Biochemist: The target is a protein with a phBC6A51-type homeodomain, or possibly just one domain of that protein. Its sequence is MTRTDRHKKAMIEALNKNLGVITLACKEVGICRQTHYDWYKEDEKYRKAVDDVENIALDFAESMLHRRIKEGDTTAIIFYLKTKGKKRGYIERQELEHSGKDIIIEFKE

The starting minibinder is DDDEENEEIVLILDARNGVVALLTNGETIAMVDDKEEAREIIADPRRLTVFLVLALEALDKYQAEQKAKRKAKKQ

Predicted complex (target, then binder):
Amino acid sequence: MTRTDRHKKAMIEALNKNLGVITLACKEVGICRQTHYDWYKEDEKYRKAVDDVENIALDFAESMLHRRIKEGDTTAIIFYLKTKGKKRGYIERQELEHSGKDIIIEFKE
Amino acid sequence: DDDEENEEIVLILDARNGVVALLTNGETIAMVDDKEEAREIIADPRRLTVFLVLALEALDKYQAEQKAKRKAKKQ
């Protein structure tokens, strides 16, 4: 196994740990983000593994959010209402303040 | 008895400086400081959901560690 192969394996493991968030996985492994994208573009096996991690992470996050909502987690409930009920991925601060105190979302442009 | 701390997550979604999840006591729970990935997270509700879940799991771990520290000190 080459050094590059060990780094690719470590990156997939770090992506799994970090729910597909590339910046966090790259910091954990010690590679730059560009190296990840070069591998993604050039290596079909690596690309498939990354795509699998991302799909699993997206499905996991949706399931976890719904589970927390069912358990009555106020933060999860407020987040769901603010993201699914009003805007395509954006929440205005005023709506958060009216709905609860467990999560505050600020947009800076 | 779990009312000793009111912990709230603050999400700061800043396309120029990154996305951050903070506790009200100033502790950073999760952060993505890459501009391009931060913009992707801000623009895509599914990715924003992932970031929140990552932050909530980090908060759960932080709270468990604080309870473990209290138990260790009592003994």

Where does it sit?

Structural biologist: It lies across the target's helices, near Ile22, Thr23 and Arg33 and near Leu58, Ala61 and Phe79, and pairs with the target's strand from Asp102 to Lys108. All the structures and changes in binding here come from computation, not measurement.

Biochemist: Does Arg46→Trp + Val53→Ile improve binding?

Structural biologist: No, a large regression is predicted. Both sit in the binder's second helix. Arg46 lies against target Leu58 and forms a salt bridge with Asp59, whereas tryptophan meets Glu62 and Tyr80 instead. Ile53 keeps valine's partners, target Ala61 and Met64. Losing arginine's contacts may be the cost, but the edits aren't separated.

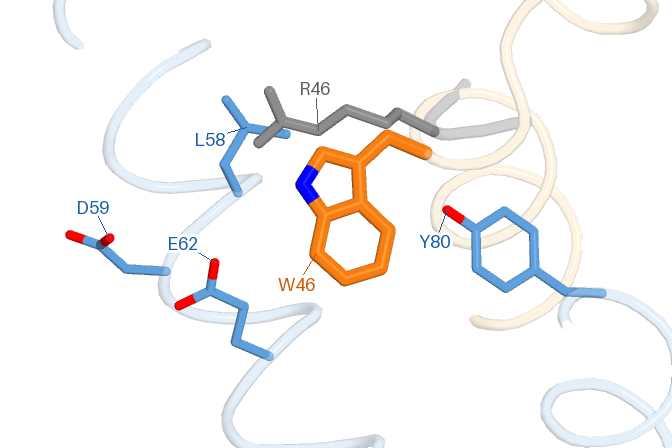
Arg46→Trp near Leu58, Asp59, Glu62 and Tyr80, with the old side chain gray, the new one orange and target residues blue. The close-ups each come from a single predicted structure, whose polar contacts are dashed; some don't hold up in repeat predictions, and the text doesn't count them.

Biochemist: Does Asp34→Ser bind more tightly or more loosely than the parent, our best design so far?

Structural biologist: Far more loosely, by prediction. This loop aspartate forms a salt bridge with target Arg33, and with serine the binder has no reliable placement. That suggests the negative charge matters.

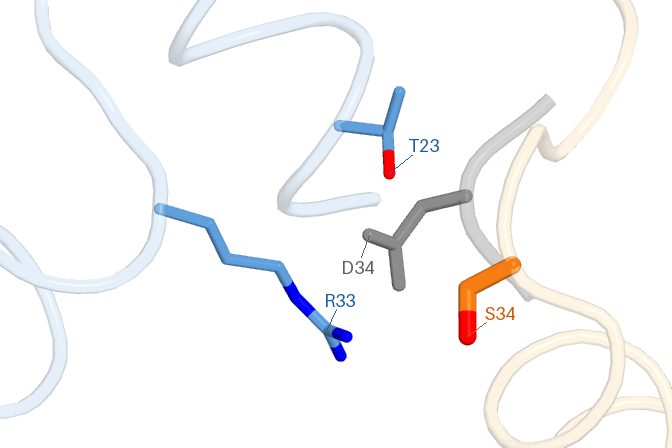
Asp34→Ser, laid onto the parent's pose, near target Thr23 and Arg33.

Biochemist: Which way does Asp14→Tyr shift affinity?

Structural biologist: Downward, as modelled. Asp14, on the binder's first strand, rests against target Lys108. Tyrosine meets Asp102 instead, the binder moves, and backbone hydrogen bonds to target Ile104 and Glu106 disappear. The bulky ring seems to upset the strand pairing.

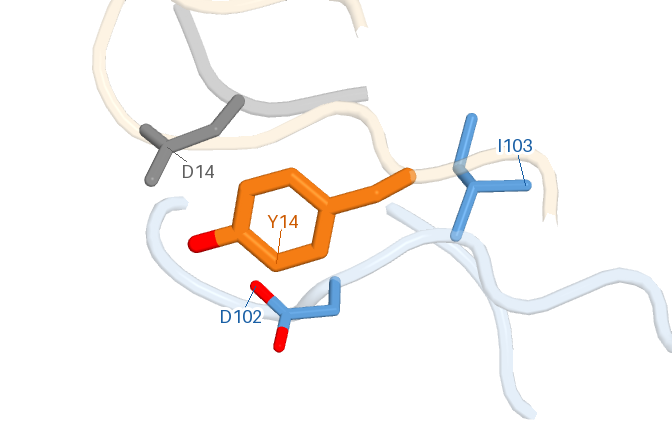
Asp14→Tyr near target Asp102 and Ile103, with the parent laid onto the new pose.

Biochemist: Is Glu37→Asp + Ile42→Asn an improvement?

Structural biologist: No, a predicted regression. Both are in the binder's first helix. Glu37 hydrogen-bonds to the backbone of target Ile22 and Thr23, and to Thr23's side chain. Aspartate pairs with target Arg33 but loses those bonds, perhaps because it is shorter. Asn42 also gives up isoleucine's contact with target Phe107, so either edit could be responsible.

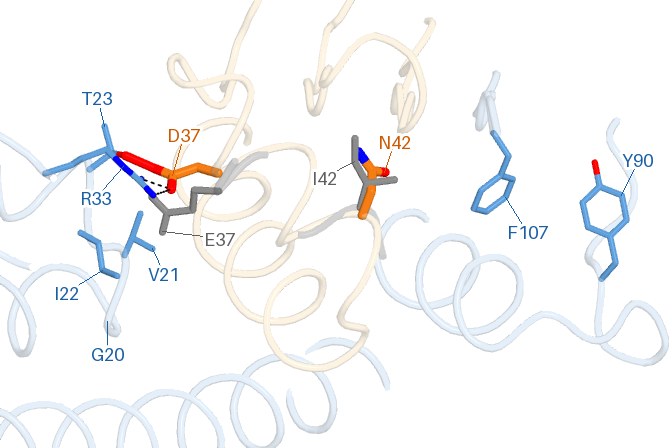
Glu37→Asp + Ile42→Asn, with target Ile22, Thr23, Arg33 and Phe107.

Biochemist: Is Glu37→His + Glu40→Trp tighter or looser?

Structural biologist: Much looser in the prediction, with no dependable binding arrangement. Glu40, in the same helix, has no lasting target partner. Histidine probably can't reproduce Glu37's hydrogen bonds, though the tryptophan may also hurt.

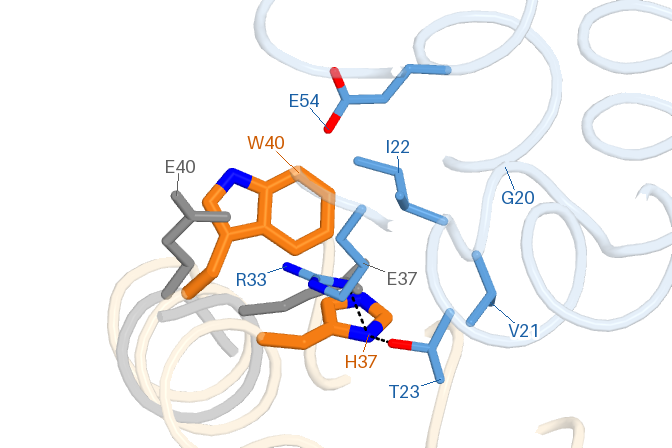
Glu37→His + Glu40→Trp near target Ile22, Thr23, Arg33 and Glu54.

Biochemist: Where does Glu65→Lys take affinity?

Structural biologist: Upward, by prediction, so this becomes the parent. Neither side chain at this second-helix position holds on to the target. Binder Val53 and Leu56 gain target Leu65 and Ala76, while other contacts go, including binder Ile42's with target Phe107. The contacts don't clearly explain the gain.

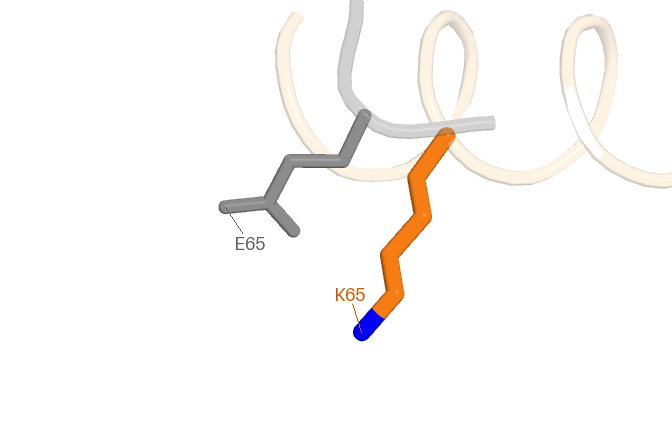
Glu65→Lys, with no target residue near enough to draw.

Biochemist: Does Ala30→Ile + Gln63→Arg improve on that?

Structural biologist: No, binding is predicted to weaken. On the third strand, Ile30 grazes target Leu24, where alanine had no regular partner. On the second helix, Arg63 trades glutamine's faint contact with target Lys101 for a salt bridge with Asp102. However, binder Leu11, Glu37 and Val50 lose target Phe79, Val21 and Leu58 respectively, which may outweigh the additions.

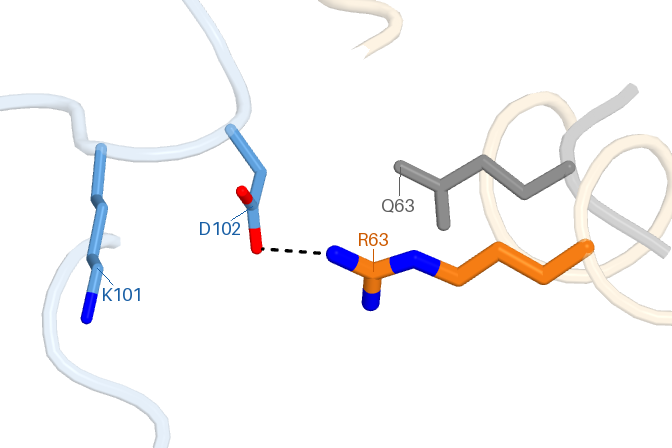
Gln63→Arg beside target Lys101 and Asp102.

Biochemist: Does Glu37→Met bind more tightly or more loosely?

Structural biologist: Far more loosely, as computed, and its placement is uncertain. In this parent, Glu37 adds a salt bridge with target Arg33 to its hydrogen bonds. Methionine has the length but no carboxylate, so reach alone appears insufficient.

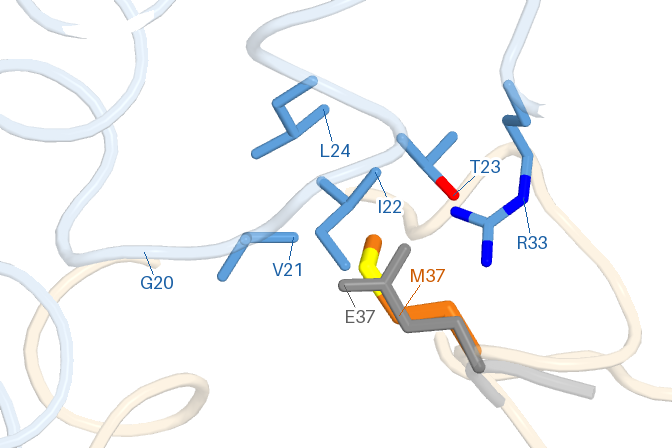
Glu37→Met, laid onto the parent's pose, near target Ile22, Thr23 and Arg33.

Biochemist: Which direction for Ile12→Val + Glu37→Leu?

Structural biologist: Predicted affinity drops steeply, and no trustworthy complex emerges. Ile12, on the first strand, only brushes target Glu106. Leucine's inability to make Glu37's polar contacts is the likelier cause, though this pair can't establish that.

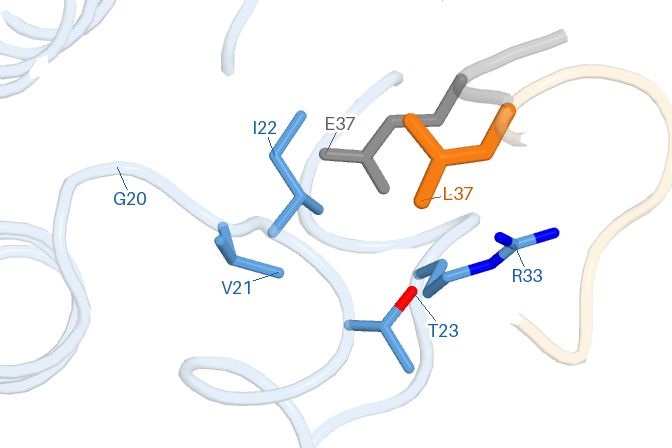
Glu37→Leu near target Val21, Ile22, Thr23 and Arg33.

Biochemist: Is Asp33→Thr an improvement?

Structural biologist: No, a large predicted regression. The binder's loop residue Asp33 forms a salt bridge with target Lys27, while neutral threonine just skims Thr23. Like its neighbor, this position seems to need its charge.

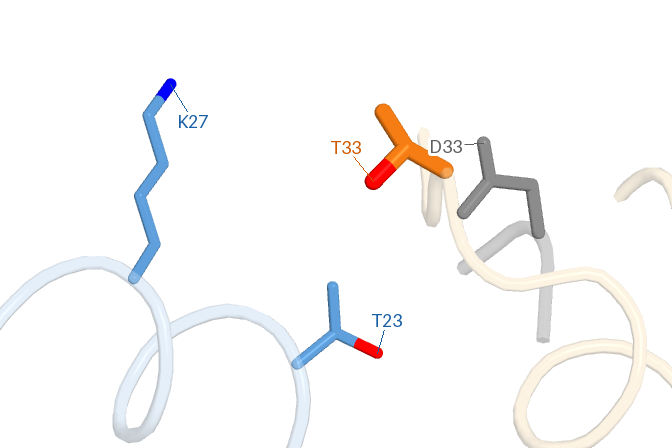
Asp33→Thr near target Thr23 and Lys27.

Biochemist: Is Leu11→Glu + Arg46→Thr tighter or looser?

Structural biologist: Looser, in the model. First-strand Leu11 nestles against target Phe79 and Ile105, with backbone bonds to Ile104 and Glu106. Glutamate keeps only glancing contact, the binder repositions, and its Ile9 loses strand pairing too. A charge probably suits this greasy spot poorly. Thr46 retains arginine's contact with target Leu58, but may share the blame.

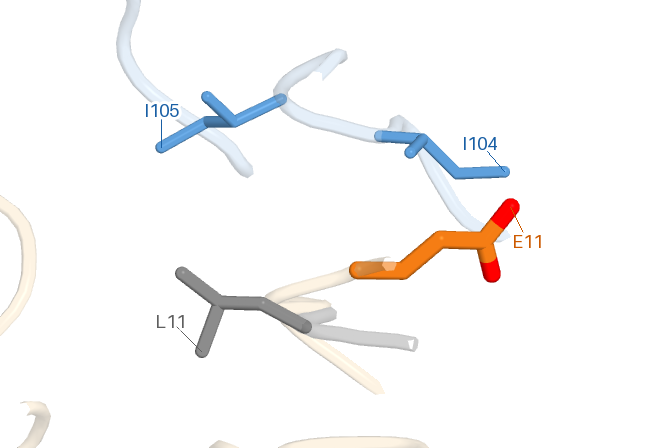
Leu11→Glu near target Ile104 and Ile105, with the parent laid onto the new pose.

Biochemist: How does Ile9→Val + Glu37→Val shift affinity?

Structural biologist: Sharply downward, by prediction, leaving no credible docking. Ile9 touches target Lys101 and pairs with Asp102 and Ile104 through its backbone, which valine could in principle do too. I suspect the loss of Glu37's carboxylate more.

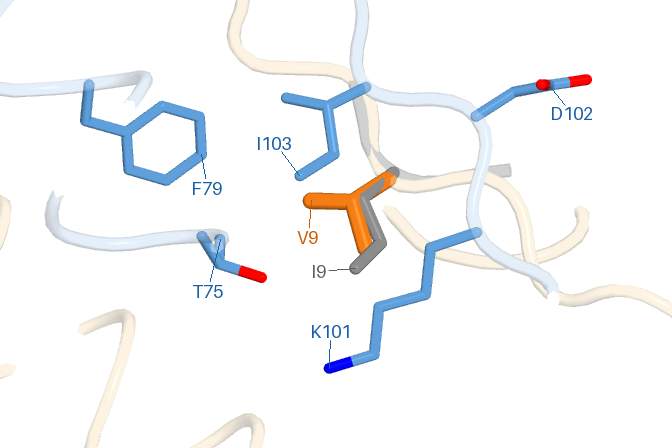
Ile9→Val, laid onto the parent's pose, near target Phe79, Lys101, Asp102 and Ile103.

Biochemist: Does Asp34→Leu + Thr49→Phe improve binding?

Structural biologist: No, it is predicted to be far worse. Leu34 touches target Thr23 and Leu24 but abandons the Arg33 salt bridge, which binder Glu36 takes up. The binder's Asp33 also loses target Lys27. On the second helix, Phe49 keeps target Glu62 and Leu65, loses Ala61, and reaches Tyr80 and Lys84. The added hydrophobic contact apparently doesn't make up for the disturbed loop, though the ring itself may be costly.

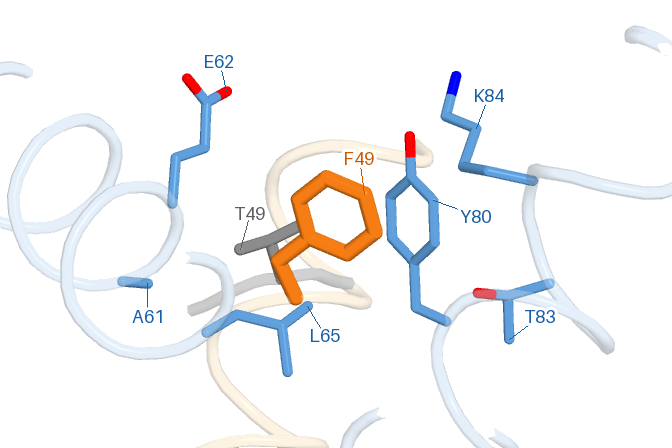
Thr49→Phe among target Ala61, Glu62, Leu65, Tyr80 and Lys84.

Biochemist: Is Leu11→Ile tighter or looser?

Structural biologist: Neither; it is predicted to bind about as well, and the parent stays. Isoleucine preserves the contacts with target Phe79 and Ile105 and the backbone pairing, so either hydrophobic shape seems to fit.

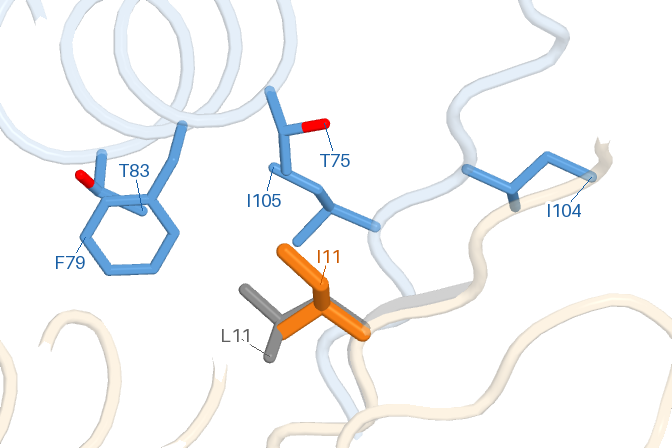
Leu11→Ile near target Phe79, Ile104 and Ile105.

Biochemist: Which way does Glu37→Leu alone move affinity?

Structural biologist: Far downward in the prediction, with no convincing placement. So this edit is damaging without Ile12→Val, presumably because leucine offers nothing to the polar groups of target Ile22, Thr23 and Arg33.

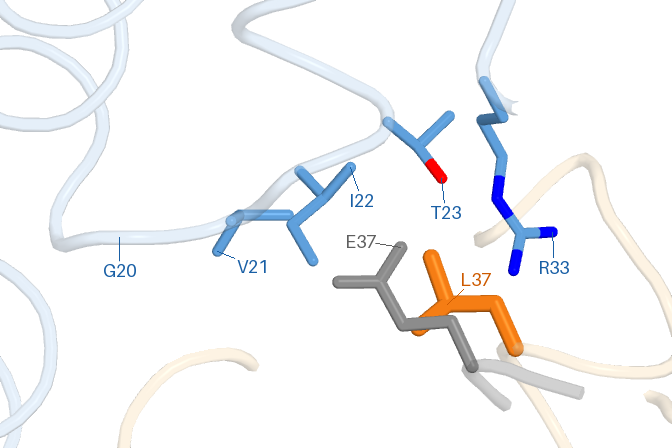
Glu37→Leu on its own, beside target Ile22, Thr23 and Arg33.

Biochemist: Is Ala15→Asp an improvement?

Structural biologist: No; predicted binding is neither better nor worse, so it isn't kept. Ala15, in the loop after the first strand, makes a backbone hydrogen bond with target Lys108, while aspartate has no persistent partner. This end of the pairing appears forgiving.

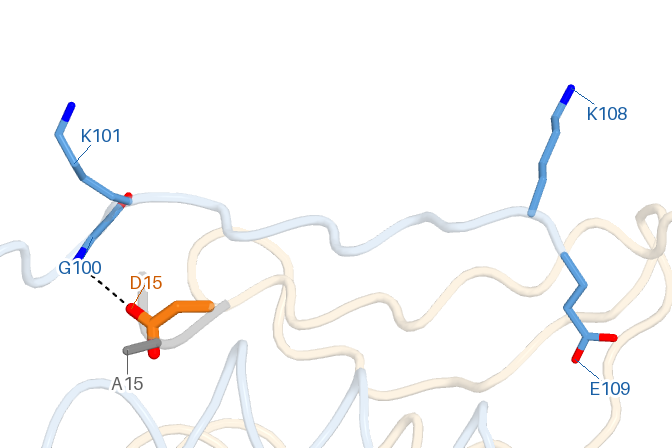
Ala15→Asp near target Lys108 and Glu109.

Biochemist: Does Glu37→Arg bind more tightly or more loosely?

Structural biologist: Much more loosely, as modelled, without a well-defined complex. Arginine donates hydrogen bonds where glutamate accepts them, and it would bring positive charge near target Arg33. Being long and polar doesn't seem enough.

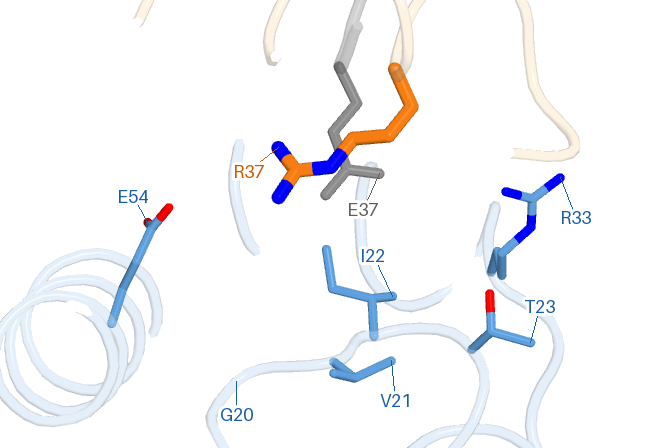
Glu37→Arg near target Ile22, Thr23, Arg33 and Glu54.

Biochemist: Where does Glu7→Asp + Ala30→Ile send affinity?

Structural biologist: Strongly upward, by prediction, making this the new parent. Ile30 settles against target Leu24, and binder Val32 regains Thr23. On the first strand, Asp7 gives up glutamate's backbone bonds to target Gly100 and Asp102, only grazing the latter. The added hydrophobic contact may help, but Ile30 also appeared in the variant with Arg63, which fared worse, so neither edit earns the credit alone.

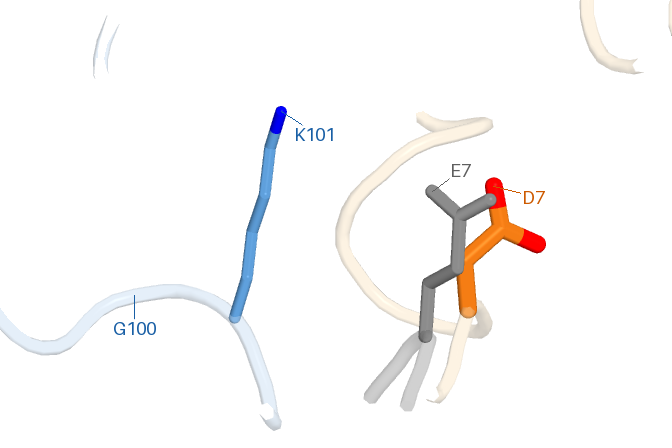
Glu7→Asp near target Gly100 and Lys101.

Biochemist: Does Arg46→Asp + Thr49→Ala improve binding?

Structural biologist: No, a regression is predicted. Arg46's contacts with target Leu58 and Asp59 give way to an aspartate close to the like-charged Glu62. Ala49 keeps target Ala61 but loses Glu62, Leu65 and threonine's hydrogen bond to Lys84. Repulsion and lost contact could both contribute.

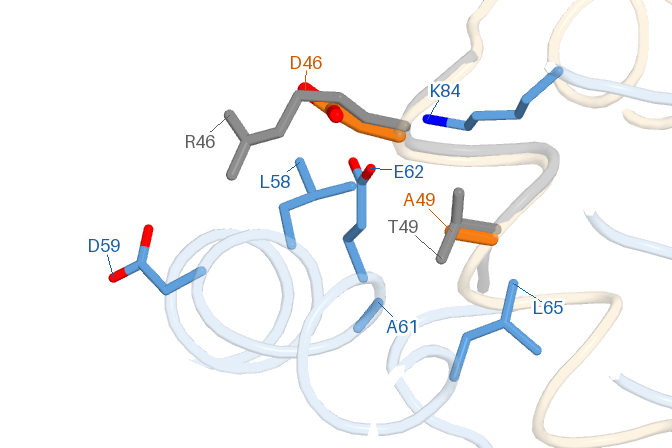
Arg46→Asp + Thr49→Ala near target Leu58, Asp59, Ala61, Glu62, Leu65 and Lys84.

Biochemist: Which design is best overall?

Structural biologist: The one carrying Glu7→Asp + Ala30→Ile + Glu65→Lys. It is predicted to bind far better than the start, with a confidently modelled interface. Its sequence is DDDEENDEIVLILDARNGVVALLTNGETIIMVDDKEEAREIIADPRRLTVFLVLALEALDKYQAKQKAKRKAKKQ

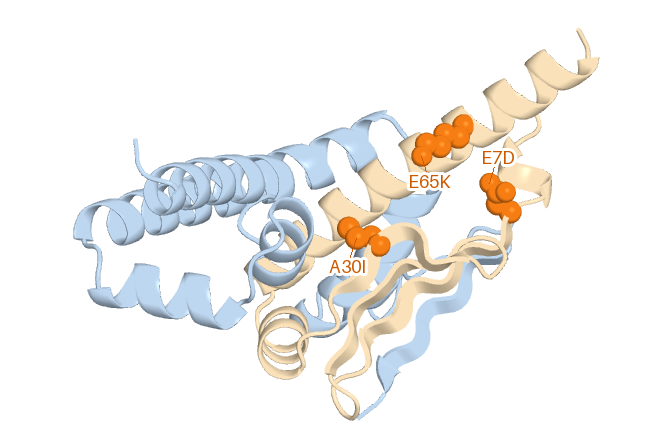
The final complex, with the target pale blue, the binder pale orange and side chains that differ from the start as orange spheres.

Biochemist: What does this target want from a binder?

Structural biologist: The predictions favor an acidic cluster, with binder Asp33 facing target Lys27, Asp34 facing Arg33, and Glu37 hydrogen-bonding to Ile22 and Thr23. Every variant replacing one of these fares worse. Nearby, binder Ile30 and Val32 cover target Leu24.

They also favor a strand, binder Ile9 to Leu13, paired with the target's strand, with leucine or isoleucine at position 11 against target Phe79 and Ile105. On the second helix, binder Val50, Leu52, Val53, Leu54 and Leu56 cover the hydrophobic surface around target Leu19, Ala61 and Phe79. Binder Arg46, Thr49 and Asp60 add polar links to target Asp59, Lys84 and Arg68 respectively.

The predictions argue against neutralizing or reversing the acidic cluster, or putting tyrosine at binder position 14. Less certainly, since those edits come in pairs, they disfavor a charge at 11 and replacing Arg46 or Thr49.